# Redesigning a Minibinder for a Bacterial Chemoreceptor, One Variant at a Time

The target is methyl-accepting chemotaxis protein II, the aspartate sensor-receptor of Enterobacterales.

Target sequence: MRNLASRSAQAAKEIKALIEDSVSRVDTGSVLVESAGETMTDIVNAVTRVTDIMGEIASASDEQSRGIDQVALAVSEMDRVTQQNASLVQESAAAAARAGRAGQPSDPGGIGFPPGIATAGGK

Starting binder sequence: SSGSGESLEELLEKPEEAKERRRERLEENYDRLEKIQDLLKKIKRQLAEIAEANPTPEVAKNYKESVKRVDELYEKAERLRKQIREWRKEIDN

Every structure and every binding effect described here is computed from models, not measured, and should be read as a prediction.

## 1. Asn62Arg

This variant carries one mutation, Asn62Arg, near the start of the binder's second helix. Predicted binding is reduced, and the working design stays as it was. Asn62 has only a slight contact with the target's Phe113, and the model gives no reliable placement for the arginine variant. Losing so small a contact does not explain the result.

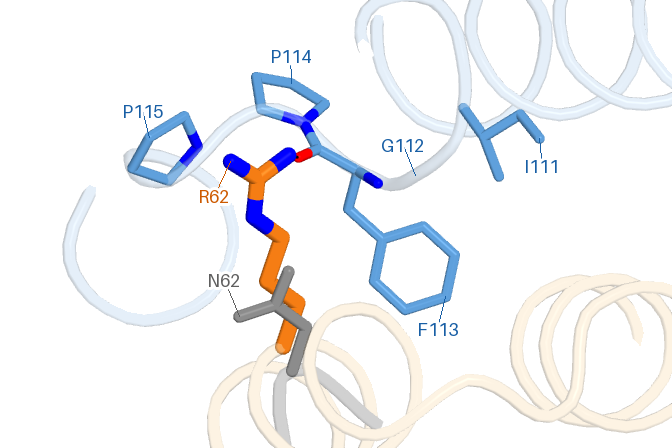
Close-up of Asn62Arg, with the old side chain in gray, the new one in orange and target residues Ile111 to Pro115 in blue. Throughout, dashed lines are the polar contacts of just the one model drawn; some don't hold up in repeat predictions, and the text doesn't count them.

## 2. Leu80Pro

Leu80Pro falls within the binder's second helix. The predicted effect is strongly negative, so the mutation is not kept. In the working design, the backbone of Leu80 hydrogen-bonds to the target's Gln64, and its side chain rests against the same residue. The variant has no dependable modelled pose. A likely reason is that proline fits poorly inside a helix, which would disturb both the fold and this backbone contact.

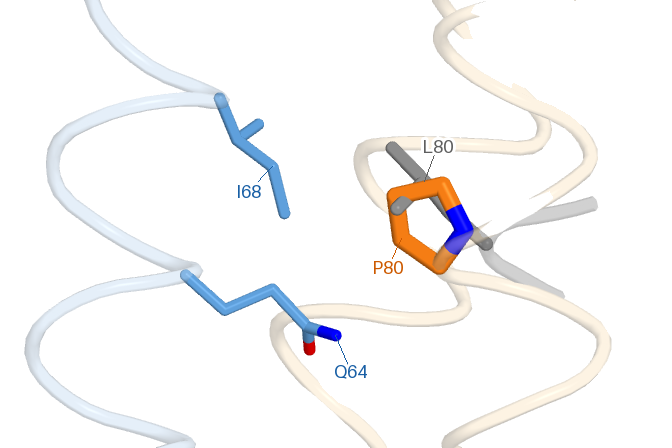
Close-up of Leu80Pro, with target residues Gln64 and Ile68.

## 3. Lys42Gln and Gln83Ser

Two mutations arrive together: Lys42Gln on helix 1 and Gln83Ser on helix 2. The variant is predicted to bind much more weakly, and the working design is retained. Lys42 lies at the edge of the target's Asp79 and Gln83, while the binder's own Gln83 hydrogen-bonds to the target's Gln64. Serine is shorter than glutamine and may not reach that partner. With no trustworthy pose and two changes at once, the blame cannot be divided.

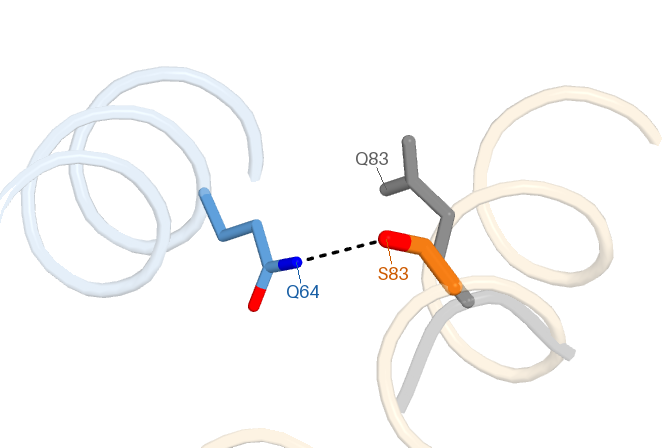
Close-up of Gln83Ser, with target residue Gln64.

## 4. Asn29Ala

Asn29Ala is a single mutation in the middle of helix 1. It is predicted to diminish binding severely and is set aside. The side chain of Asn29 hydrogen-bonds to the backbone of the target's Ser61 and to Gln64, and also lies against Ser65 and Ile68. Alanine's side chain cannot hydrogen-bond, which probably accounts for much of the loss, although the variant's own pose is too uncertain to show what replaces those contacts.

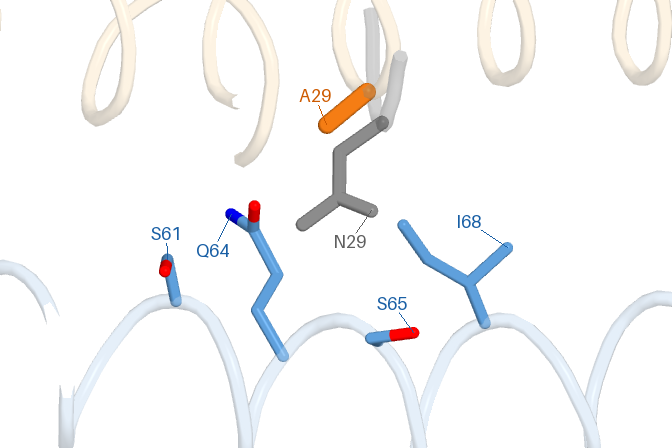
Close-up of Asn29Ala, the variant laid onto the earlier design's pose, with target residues Ser61, Gln64, Ser65 and Ile68.

## 5. Pro15Ile, Asn62Phe and Glu90Gln

This variant combines Pro15Ile on helix 1 with Asn62Phe and Glu90Gln on helix 2. The modelled interaction gets stronger, and all three mutations enter the working design. Pro15 had no steady partner, whereas Ile15 sits against the target's Val47. Phe62 settles on Asn85, where asparagine had only grazed Phe113. Gln90 keeps the light contact with Ile53 and Ile57 that glutamate had. The binder also shifts, and Leu11 and Leu12 give up their contacts with Thr51 and Val47. Added nonpolar surface at positions 15 and 62 may help, but the three mutations were not separated.

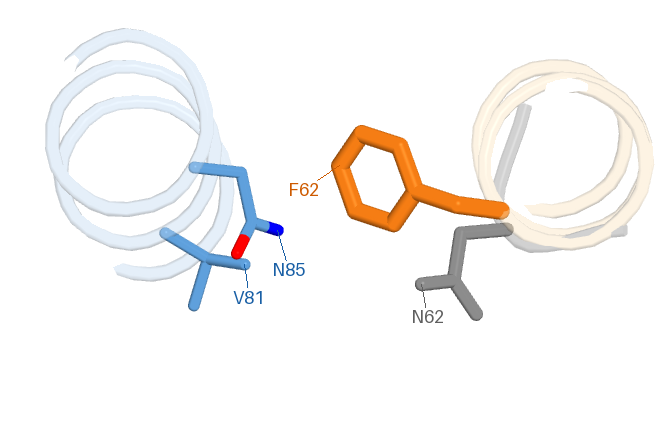
Close-up of Asn62Phe, the old binder laid onto the new pose, with target residues Val81 and Asn85.

## 6. Asn29Ala in the new working design

Asn29Ala is tested again, now alongside Ile15, Phe62 and Gln90. Predicted binding is again greatly reduced, and asparagine stays. Asn29 still makes its hydrogen bonds to the backbone of the target's Ser61 and to Gln64, with Ser65 and Ile68 beside it. The variant again lacks a reliable pose. Since the mutation stands alone in both backgrounds, the loss can be assigned to it, and the missing polar group remains the likeliest reason.

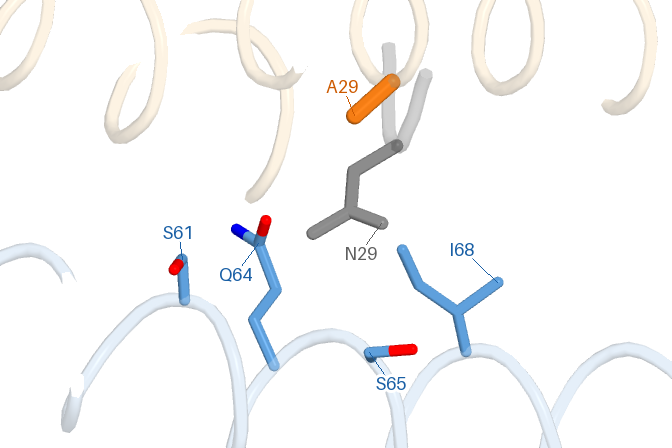
Close-up of Asn29Ala in the updated design, the variant laid onto the earlier design's pose, with target residues Ser61, Gln64, Ser65 and Ile68.

## 7. Thr56Ser and Ile84Leu

Thr56Ser lies in the loop between the helices, and Ile84Leu on helix 2. Together they are predicted to make binding weaker, so neither is carried forward. Ser56 loses a faint contact with the target's Phe113, while Leu84 still rests on Gln64, as isoleucine did. The binder's pose shifts as well. These small differences do not clearly explain the outcome.

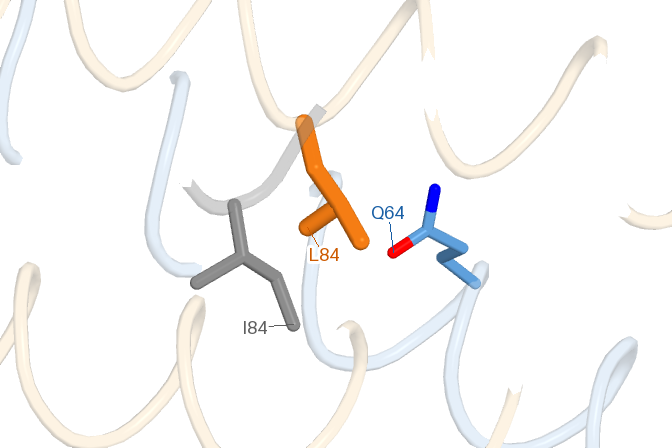
Close-up of Ile84Leu, with target residue Gln64.

## 8. Leu26Arg and Leu39Ile

Both mutations are on helix 1: Leu26Arg and Leu39Ile. The predicted effect is strongly negative, and both leucines remain. Leu26 lies lightly against the target's Ile57 and Ser61, and Leu39 sits on Val75. No confident placement is available for the variant. A charged arginine next to Ile57 looks the more disruptive change, but that is an inference the paired test cannot confirm.

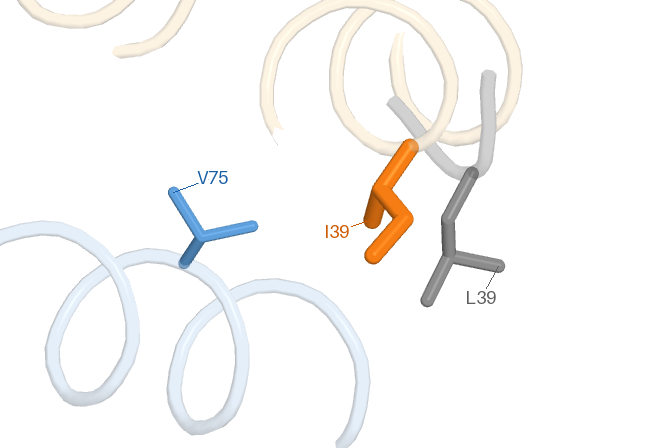
Close-up of Leu39Ile, with target residue Val75.

## 9. Arg25Met and Leu39Phe

Here Arg25Met and Leu39Phe are combined on helix 1. Predicted binding is essentially unchanged, and the working design keeps Arg25 and Leu39. Arg25 forms a salt bridge with the target's Asp62; Met25 gives that up and lies against Ala58 instead. Phe39 keeps Val75 and adds Asp79, while Asn29 gains a further hydrogen bond to Ser61. The new contacts may offset the lost charge pairing.

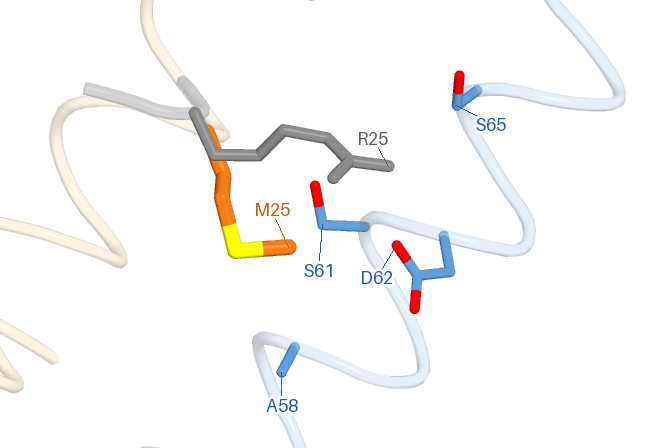
Close-up of Arg25Met, with target residues Ala58, Ser61, Asp62 and Ser65.

## 10. Leu12Ala, Glu16Asp and Leu33Tyr

Three helix 1 mutations are made at once: Leu12Ala, Glu16Asp and Leu33Tyr. The variant is predicted to bind far more weakly and is dropped. Before the change, Leu12 has a marginal contact with the target's Ala12, Glu16 lies against Ser8, and Leu33 covers Ile68. The new pose is unreliable. Tyrosine's larger, more polar side chain may suit Ile68 less well than leucine, but no single mutation can be held responsible.

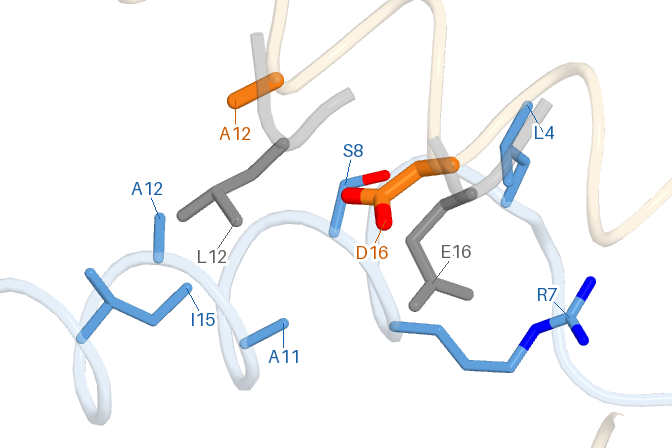
Close-up of Glu16Asp and Leu12Ala, the variant laid onto the earlier design's pose, with target residues Leu4, Arg7, Ser8, Ala11, Ala12 and Ile15.

## 11. Ile50Asn

Ile50Asn is a lone mutation near the end of helix 1. It is predicted to boost binding, and Asn50 joins the working design. Ile50 lay against the target's Ala86. Asn50 keeps that contact, and its side chain adds a hydrogen bond to the backbone of Thr82, although the neighbouring Asn54 loses its contact with Val89. The added hydrogen bond is a plausible source of the gain.

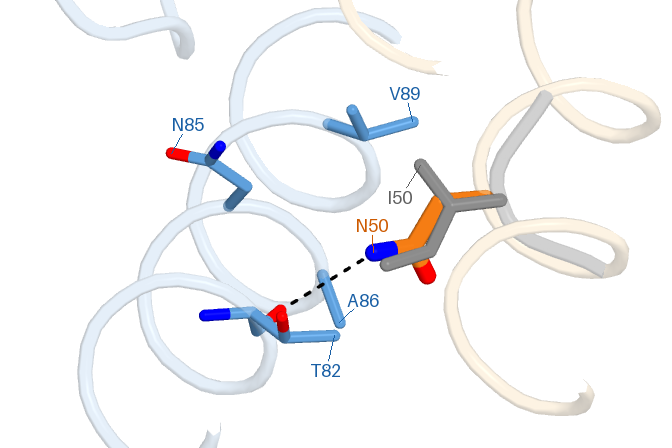
Close-up of Ile50Asn, with target residues Thr82, Asn85, Ala86 and Val89.

## 12. Ala53Leu and Asn54Tyr

Ala53Leu sits at the end of helix 1 and Asn54Tyr at the start of the loop. Predicted binding is improved, and both mutations are adopted. Ala53 and Asn54 had only weak contacts here. Leu53 now covers the target's Val89, Gln90 and Ala93, and Tyr54 lies on Val89, Ser92 and Ala93. Elsewhere, Leu39 reaches Asp79 and Ile43 reaches Thr82, while Asn50 exchanges its hydrogen bond to Thr82 for contact with Val89. The larger side chains probably help by covering more nonpolar surface, though their shares are unknown.

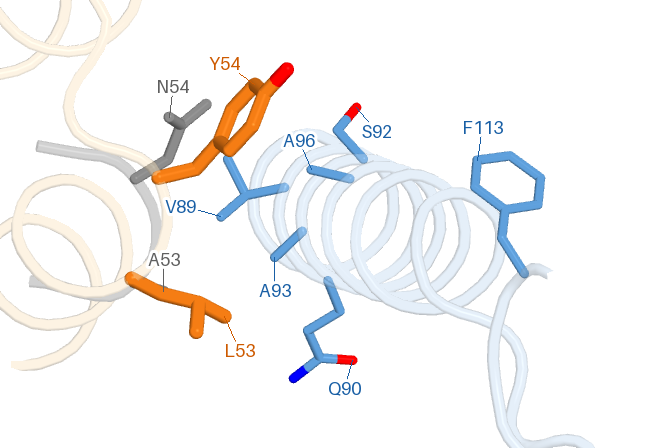
Close-up of Asn54Tyr and Ala53Leu, with target residues Val89, Gln90, Ser92, Ala93, Ala96 and Phe113.

## 13. Gln46Asn, Asn50Tyr and Gln90Ser

This variant joins Gln46Asn and Asn50Tyr on helix 1 with Gln90Ser on helix 2. The modelled interaction becomes much weaker, and the working design is unchanged. Gln46 had touched the target's Thr82 and Ala86; the shorter Asn46 has no steady partner. Tyr50 gives up Ala86, keeps Val89 and gains Asn85 and Ile111, while Ser90 hydrogen-bonds to Ser8 and the backbone of Ala5. Leu53 also loses Gln90 and Ala93. The new contacts evidently do not compensate in the prediction, but which mutation costs most is unclear.

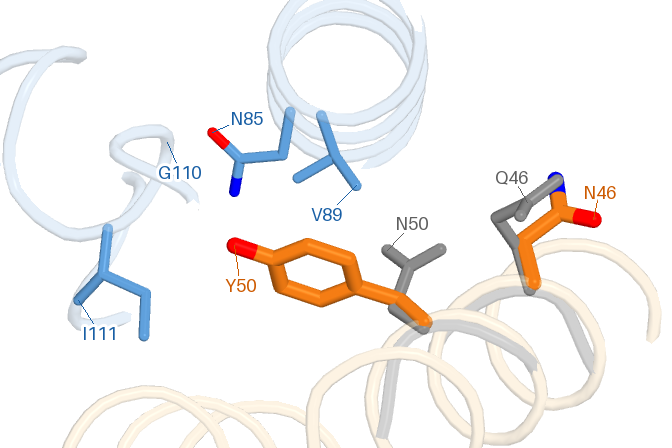
Close-up of Asn50Tyr and Gln46Asn, the old binder laid onto the new pose, with target residues Asn85, Val89, Gly110 and Ile111.

## 14. Leu8Phe, Leu26Met and Gln83Arg

Leu8Phe and Leu26Met change helix 1, and Gln83Arg changes helix 2. Binding is predicted to fall sharply, so all three are rejected. Phe8 and Met26 lose the light contacts their leucines made with the target's Ile43 and with Ile57 and Ser61. Arg83 merely brushes Gln64, where glutamine had hydrogen-bonded. That lost bond may matter most, but the mutations were not tested apart.

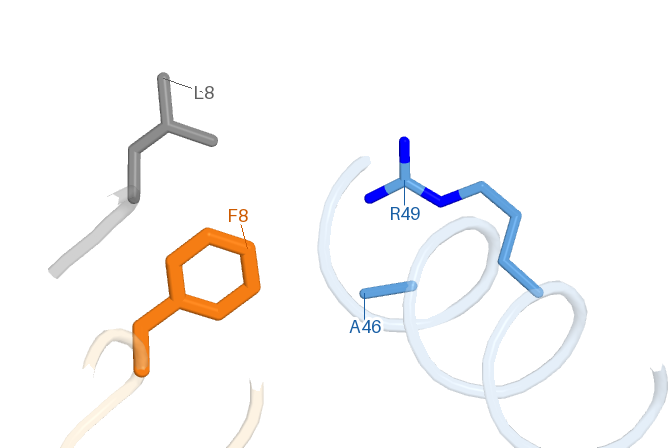
Close-up of Leu8Phe, the old binder laid onto the new pose, with target residues Ala46 and Arg49.

## 15. Leu39Val, Tyr54Ala and Arg69Glu

The mutations are Leu39Val on helix 1, Tyr54Ala in the loop and Arg69Glu on helix 2. The variant is predicted to bind more weakly, and none is kept. Val39 retains contact with the target's Val75 and Asp79. Ala54, however, keeps only a trace of contact with Val89, and Glu69 loses Met78. The pose moves, bringing the binder's Tyr63 onto Asn85 and Val89, while Leu53 loses Gln90 and Ala93. Removing the large aromatic ring at position 54 is one likely contributor.

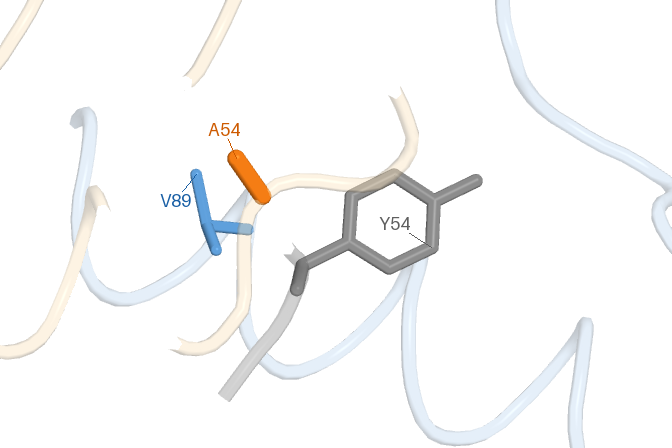
Close-up of Tyr54Ala, the old binder laid onto the new pose, with target residue Val89.

## 16. Ile43Leu and Leu53Ala

Ile43Leu and Leu53Ala both lie on helix 1. Their predicted effect is strongly negative, and the working design stands. Leu43 keeps the target's Met78 and Thr82 but loses Asp79. Ala53 loses Val89, Gln90 and Ala93 altogether, and the salt bridge between Lys42 and Asp79 disappears. Alanine is probably too small to cover the surface that Leu53 did, though Ile43Leu may share the blame.

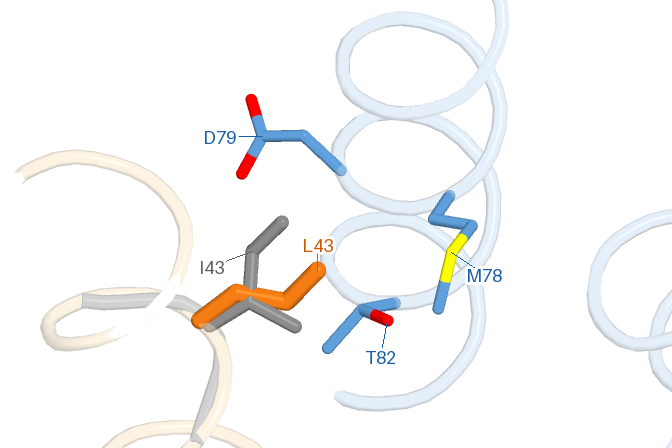
Close-up of Ile43Leu, the old binder laid onto the new pose, with target residues Met78, Asp79 and Thr82.

## The final design

The best design is the one reached with Ala53Leu and Asn54Tyr. It differs from the start by Pro15Ile, Ile50Asn, Ala53Leu, Asn54Tyr, Asn62Phe and Glu90Gln, and is predicted to bind far more tightly.

Final binder sequence: SSGSGESLEELLEKIEEAKERRRERLEENYDRLEKIQDLLKKIKRQLAENAELYPTPEVAKFYKESVKRVDELYEKAERLRKQIREWRKQIDN

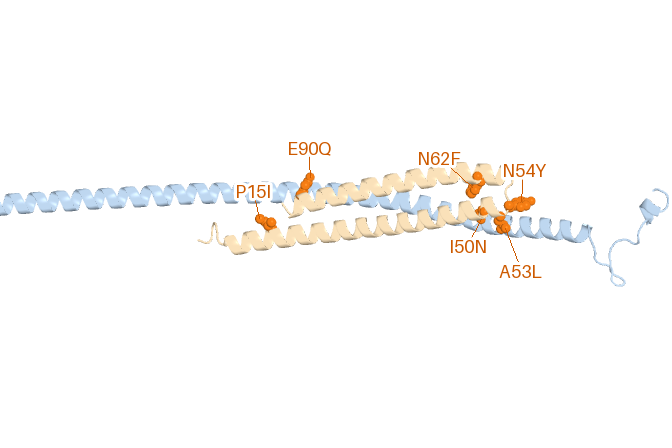
The whole final complex, with the target in pale blue, the binder in pale orange and the side chains that differ from the start as orange spheres.

## What this target wants from a binder

The predictions favor a long first helix that alternates nonpolar and polar contacts. Leu33, Ile36, Leu39, Leu40, Ile43 and Leu47 cover a largely nonpolar strip of the target from Ile68 to Thr82. Among them, Arg25, Arg32 and Lys42 pair with the target's acidic Asp62, Asp69 and Asp79. Arg25 may be replaceable, since Arg25Met was neutral alongside Leu39Phe.

The clearest requirement is Asn29: alanine alone was predicted to be very costly in two backgrounds. Position 50 favors asparagine over isoleucine, while tyrosine there appeared only in a losing combination. Positions 53 and 54 seem to want large side chains, leucine and tyrosine. They were gained together, and each change back to alanine came in a weaker variant with other mutations.

On the second helix, Leu80 should not become proline. Gln83 is best left alone, since serine and arginine both appeared in much weaker combinations. Position 62 disfavors arginine and accepts phenylalanine, although the latter's benefit was never isolated, nor was that of isoleucine at position 15. Trp87, which covers Ile57, Ala60, Ser61 and Gln64, was never varied, so its importance is only suggested by its contacts.

The predictions therefore advise against removing hydrogen-bonding side chains near Ser61 and Gln64, and against shrinking the side chains that face Val89 and Ala93.